# Side-chain changes in a minibinder against a response regulator receiver protein

The site on this target, a response regulator receiver protein from Bacteroidota, posed a problem of mixed chemistry. Its helices and loops placed nonpolar side chains among charged and polar ones, so a binder had to cover greasy surface without stranding groups that need water or a hydrogen-bond partner. The starting design, a 76-residue minibinder, faced the site with its β-strands.

Target sequence: MDTLNILLVEDNESDILITQEILNQRSGLTILNSVTSAEEAILYLSKRGPFLFAEKPEVILLDLNLPKSDGFAVLVEVKSTTELMDIPVIILTSSSCDYDKEFAMKNGADLYLEKPLELHVMDQFLTERKANEDILLLNANHHKDFFCRPLS

Starting binder sequence: QYEKVDPDDFDLDPVLEKIKDEGPDPFFYRGDDFAAFAYKLADDEWSIAVNKDGNFYKFYYDAETDELYLEDIIRR

Modelled complex:
Amino acid sequence: MDTLNILLVEDNESDILITQEILNQRSGLTILNSVTSAEEAILYLSKRGPFLFAEKPEVILLDLNLPKSDGFAVLVEVKSTTELMDIPVIILTSSSCDYDKEFAMKNGADLYLEKPLELHVMDQFLTERKANEDILLLNANHHKDFFCRPLS
Amino acid sequence: QYEKVDPDDFDLDPVLEKIKDEGPDPFFYRGDDFAAFAYKLADDEWSIAVNKDGNFYKFYYDAETDELYLEDIIRR
């Protein structure tokens, strides 16, 4: 049974509850933590202030429409931070603006989704990502063996 | 160990000018093929995350000495 640890960056209480309810339908344990601003997200991811004991999330669900901050700030911070850059950032937003989608993807977003969260889309993405990680590990082990054997 | 760098090499003058003009903490700056997120670590110490031309950079900026240091490069 795999536990999925998710950080949701979302200020709208109704959208937090809807996302939580959708995630409760997953098979397997999902732990959802939410923050309501880019500043809070940064504190959470850096384990500062009230988030000293926060666990590193395996996925970030990011709403671009945040009060007093640009949701894109979280994306750029995560992708510019070596300890965080491997965390997939899934944009989950009510916005369908092509400009925001293009800007998000240009700045390293791993997936761009409209609300409400479609579990099967997220789960397929995470499964494919994990499979690619396994392929990279296999290739790295193959390269180590190459010093003792030729590549086939 | 962090390398001291010239802000002109990274097109950071607009970001640093905003920090020096007592701009908000934090703030996000958008430009053509350039995005930056700056926030305070302490009174005169800033972290600046940048995407420039598809590469991600992390800087430390000492506003008291006006010195910029490159902490990390992540190429995409």

All structures and binding effects described here were computed, not measured. Each design was compared with the reference, meaning the best design up to that point, initially the starting sequence.

## 1. N51F

Binder N51, on strand 3, hydrogen-bonded to target N107 and the backbone of K106. Changing it to phenylalanine caused a large predicted loss of binding. No reliable bound arrangement emerged, plausibly because the bulky ring could supply neither hydrogen bond.

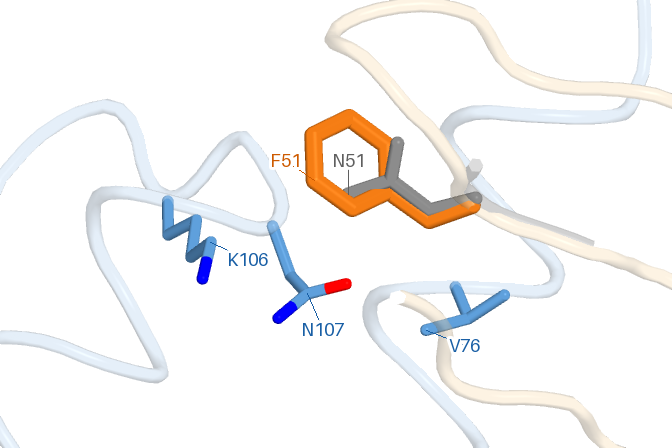
N51F laid onto the earlier design's pose near target V76, K106 and N107, with the old side chain gray, the new one orange and target residues blue. Throughout, dashed lines are the polar contacts of just the one model drawn; the text goes by what most predictions agree on, which may be fewer bonds.

## 2. F37L

Leucine replaced binder F37, which rested on target I42, A73 and E77 from strand 2. Predicted binding was essentially unchanged, and the change was not kept. Leucine reached the same three residues, suggesting that the ring was dispensable. Elsewhere, the backbone of binder K40 gained a hydrogen bond to target R48, while binder A49 and N51 lost packing contacts.

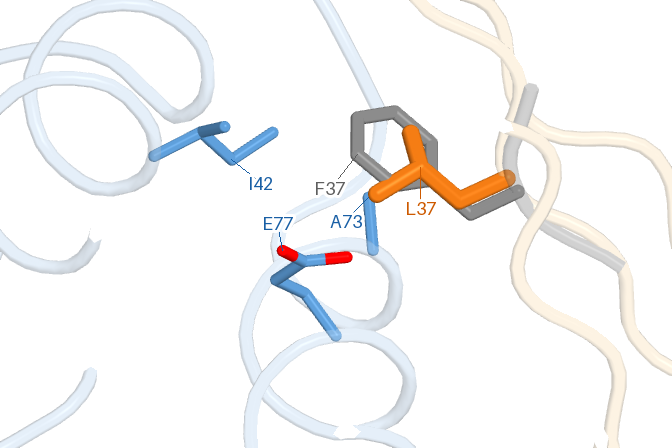
F37L with target I42, A73 and E77.

## 3. P26F

Binder P26, on strand 1, only grazed target E39. With phenylalanine there, the design was predicted to bind more tightly and became the reference. The ring lay against target A38, E39 and I42, probably covering helix surface beyond the reach of proline.

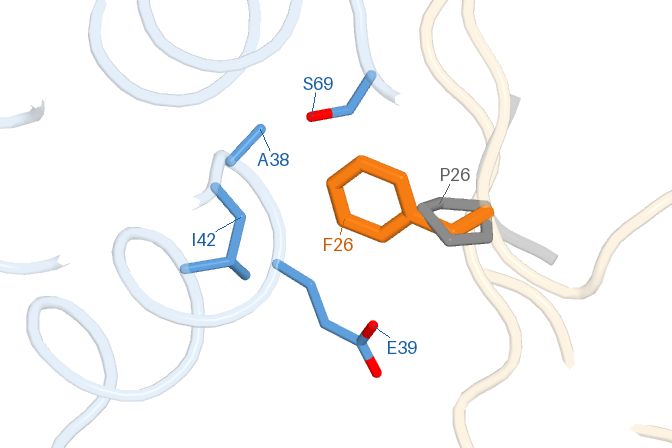
P26F with target A38, E39, I42 and S69.

## 4. D72E

On strand 5, binder D72 hydrogen-bonded to target T82. Lengthening it to glutamate made little difference to predicted binding, so aspartate stayed. E72 added a hydrogen bond to the T82 backbone but sat near target E83, whose like charge may have offset the benefit.

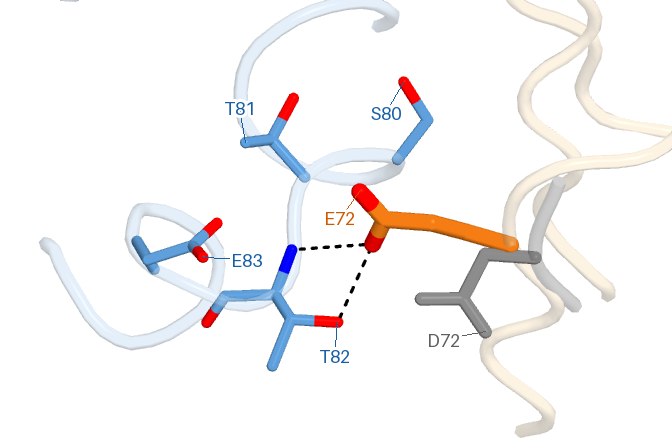
D72E with target S80, T81, T82 and E83.

## 5. N51Y

Tyrosine took the place of binder N51, the hydrogen-bond partner of target K106 and N107. Predicted binding was much weaker, and the binder could not be placed with confidence. As with phenylalanine, a large ring apparently could not stand in for the compact amide, even with a hydroxyl at its tip.

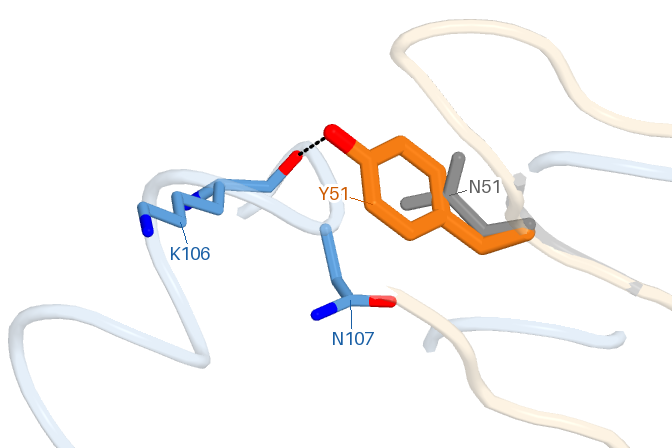
N51Y with target K106 and N107.

## 6. Y39R

Binder Y39, on strand 2, touched target I42 and E77 and hydrogen-bonded to the latter. Arginine left predicted binding about level and was not adopted. It retained the I42 contact and formed a salt bridge with E77, seemingly an even exchange of polar interactions.

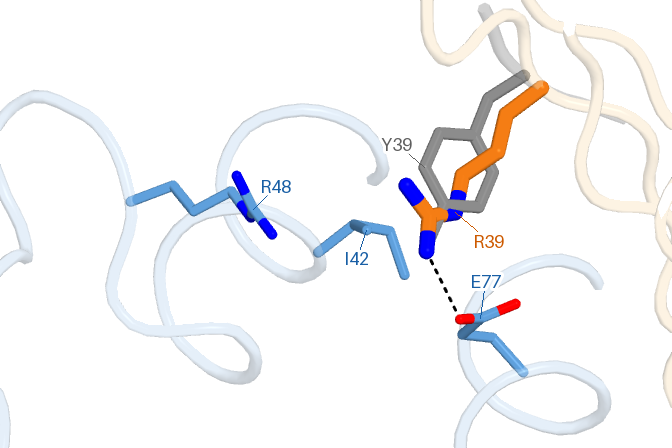
Y39R with target I42, R48 and E77.

## 7. F28Y

This change added a hydroxyl to binder F28, which sat on strand 1 among target D70, F72, A73, V76 and F103. A large predicted loss followed. Tyrosine held only F72 and A73, and binder R30 lost its packing against F72. The mostly nonpolar patch probably accommodated the polar group poorly.

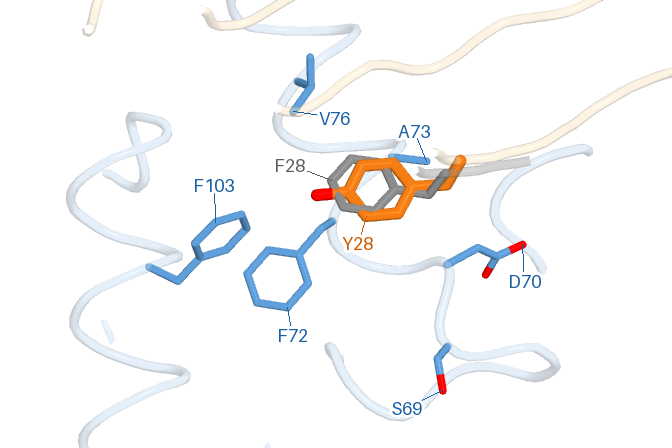
F28Y with target S69, D70, F72, A73, V76 and F103.

## 8. F37V

Binder F37, in contact with target I42, A73 and E77, was changed to valine. The result was a large predicted gain, and this design, carrying P26F and F37V, became the reference. Valine traded I42 for target V76, the backbone of binder L41 gained a hydrogen bond to target R48, and binder K58 lost its packing on target S80. Since leucine had been neutral, valine's shorter, β-branched shape may have seated the strand better, although leucine was tested without P26F.

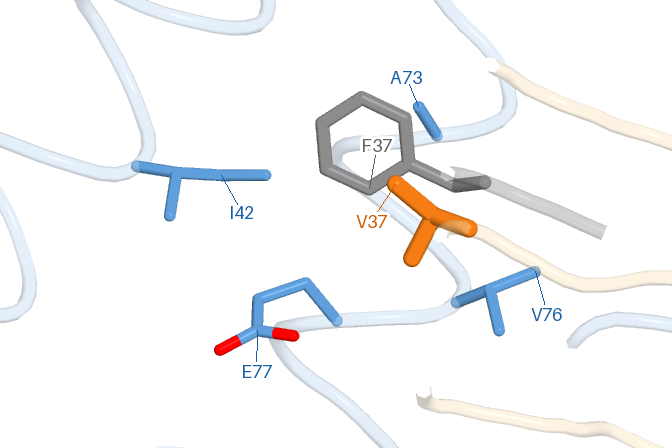
F37V with target I42, A73, V76 and E77.

## 9. K58Y

From strand 4, binder K58 formed a salt bridge with target E77 and a hydrogen bond with T81. The tyrosine design was predicted to bind far more weakly. Both interactions gave way to packing on target S80, and binder R30 lost a hydrogen bond to target Y99. Removing the positive charge beside E77 was a likely cause.

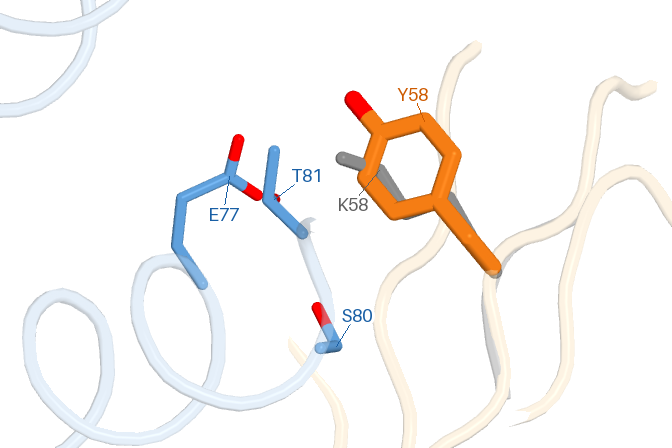
K58Y with target E77, S80 and T81.

## 10. A49S

Serine replaced binder A49, a strand 3 residue in marginal contact with target V76, E77 and S80. Predicted binding held steady, and alanine was retained. Serine hydrogen-bonded to E77, and binder K58 gained packing on target T81. The new bond may only have repaid the cost of taking the hydroxyl out of water.

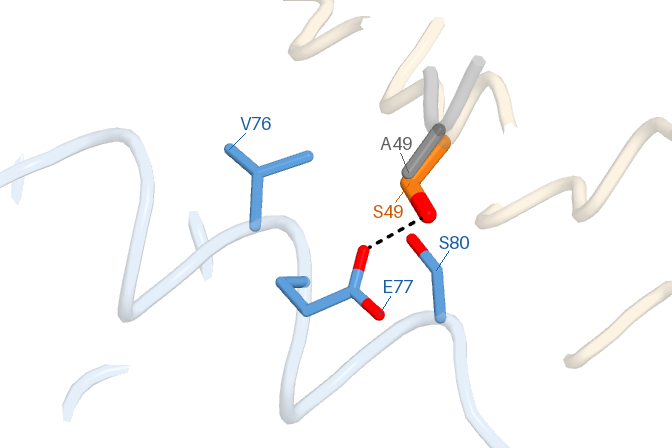
A49S with target V76, E77 and S80.

## 11. I74L

Binder I74, on strand 5, lay against target S80, T81 and M85. Its isomer leucine brought no clear predicted gain or loss, and the reference stood. The same three contacts persisted, suggesting that this patch tolerated either branching pattern.

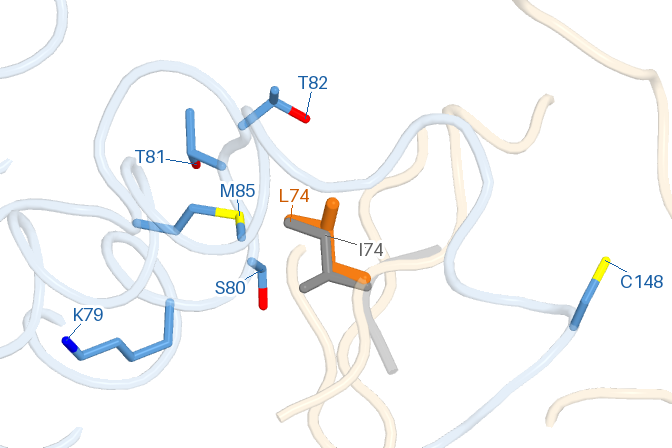
I74L with target K79, S80, T81, T82, M85 and C148.

## 12. I73L

Binder I73, also on strand 5, merely brushed target C148. With leucine, predicted binding was much the same, and the change was set aside. The new side chain made no lasting target contact, consistent with a peripheral position.

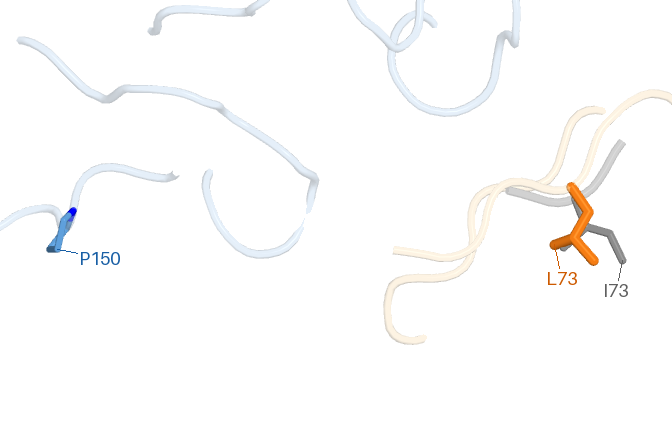
I73L with target P150.

## 13. F56L

Leucine replaced binder F56, whose ring spanned target K79, S80 and N107 from strand 4. Predicted binding became much weaker. Leucine kept K79 and S80 but missed N107, while binder F26, F28 and R30 lost contacts with target A73, F103 and Y99, respectively. The ring may therefore have helped position the whole sheet.

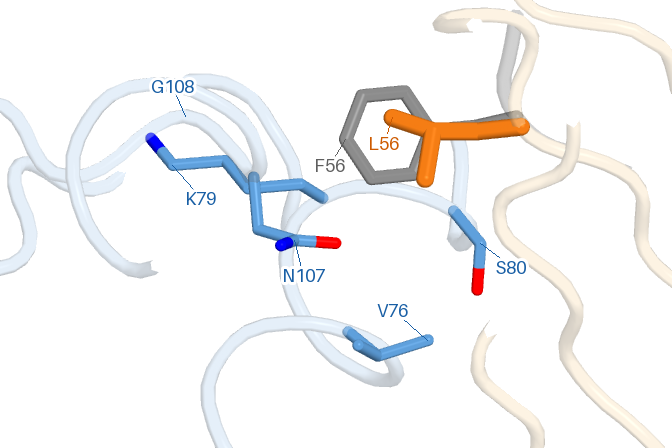
F56L with target V76, K79, S80, N107 and G108.

## 14. I73V

Binder I73, with its faint contact to target C148, was shortened to valine. The predicted effect was negligible, so isoleucine remained. Like leucine, valine found no stable partner on the target. Binder R30 lost its hydrogen bond to target Y99, apparently at little cost.

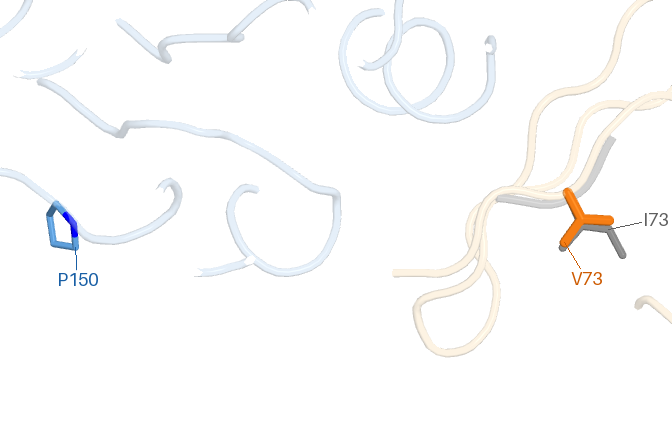
I73V with target P150.

## 15. A49Y

Tyrosine was introduced at binder A49, which lightly touched target V76, E77 and S80. The predicted loss was large, and no dependable complex was obtained. Given that serine had been tolerated, the space probably admitted a hydroxyl but not a whole aromatic ring.

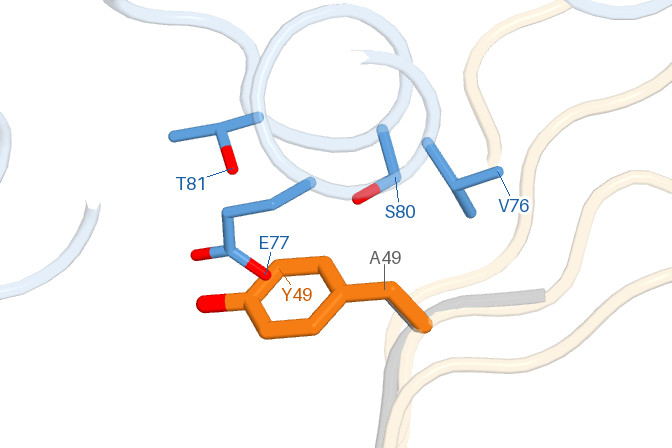
A49Y laid onto the earlier design's pose, with target V76, E77, S80 and T81.

## 16. F28R

Binder F28, nestled against target D70, F72, A73, V76 and F103, was changed to arginine. This design was predicted to bind far more weakly. Its placement was too uncertain to assign contacts, but together with F28Y it suggested that the patch disfavored polar or charged groups.

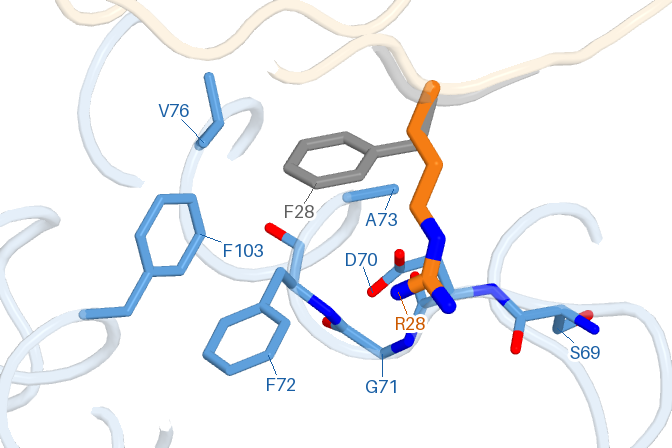
F28R laid onto the earlier design's pose, with target residues including D70, F72, A73, V76 and F103.

## 17. R75N

Asparagine replaced binder R75, which scarcely reached target D145 from strand 5. Predicted binding hardly moved, and the reference was kept. Asparagine had no persistent target contact, so the opposite charges had probably contributed little.

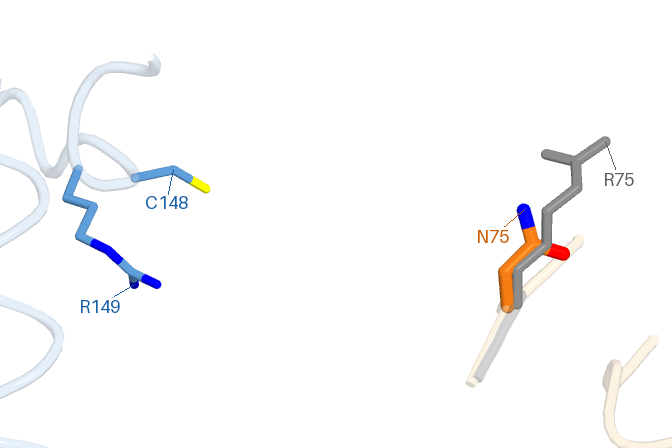
R75N with target C148 and R149.

## 18. F56Q

Binder F56, lying across target K79, S80 and N107, was changed to glutamine. Predicted binding was weaker, though the loss was smaller than with leucine. Glutamine likewise kept K79 and S80 and lost N107. A new hydrogen bond from the backbone of binder V50 to target S80 may have partly compensated.

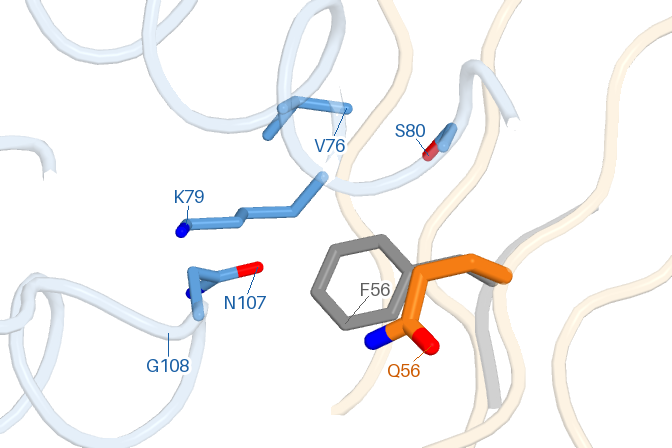
F56Q with target V76, K79, S80, N107 and G108.

## The final design and the target's preferences

Design 8, carrying P26F and F37V, was the best overall. It was predicted to bind much more tightly than the starting design, with a confidently modelled interface.

Final binder sequence: QYEKVDPDDFDLDPVLEKIKDEGPDFFFYRGDDFAAVAYKLADDEWSIAVNKDGNFYKFYYDAETDELYLEDIIRR

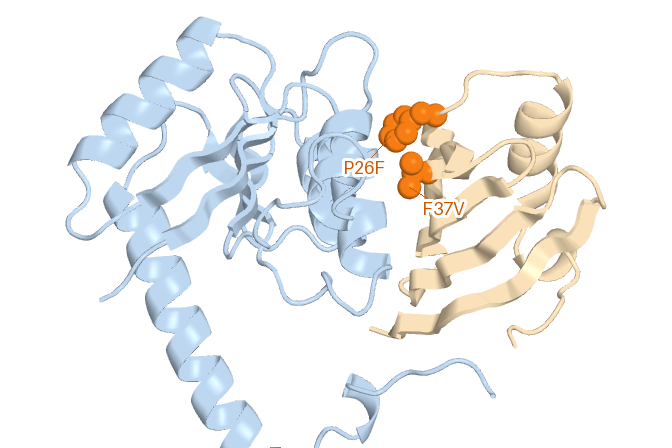
The whole final complex, with the target pale blue, the binder pale orange and the P26F and F37V side chains as orange spheres.

The predictions favored a binder with a closely fitted nonpolar center: F26 over target A38 and I42, F28 against F72, V76 and F103, a compact V37 on A73 and V76, and F56 reaching from K79 to N107. Around it, they favored matched polar partners, chiefly the small amide of binder N51 for target K106 and N107, and the positive charge of binder K58 for target E77.

Other binder positions were more permissive, accepting tyrosine or arginine at 39, alanine or serine at 49, either acid at 72, and isoleucine or leucine at 74. The changes at 73 and 75 mattered little. The predictions argued against aromatic bulk at 49 or 51, polar or charged groups at 28, removing the ring at 56, and trading the charge at 58 for a ring.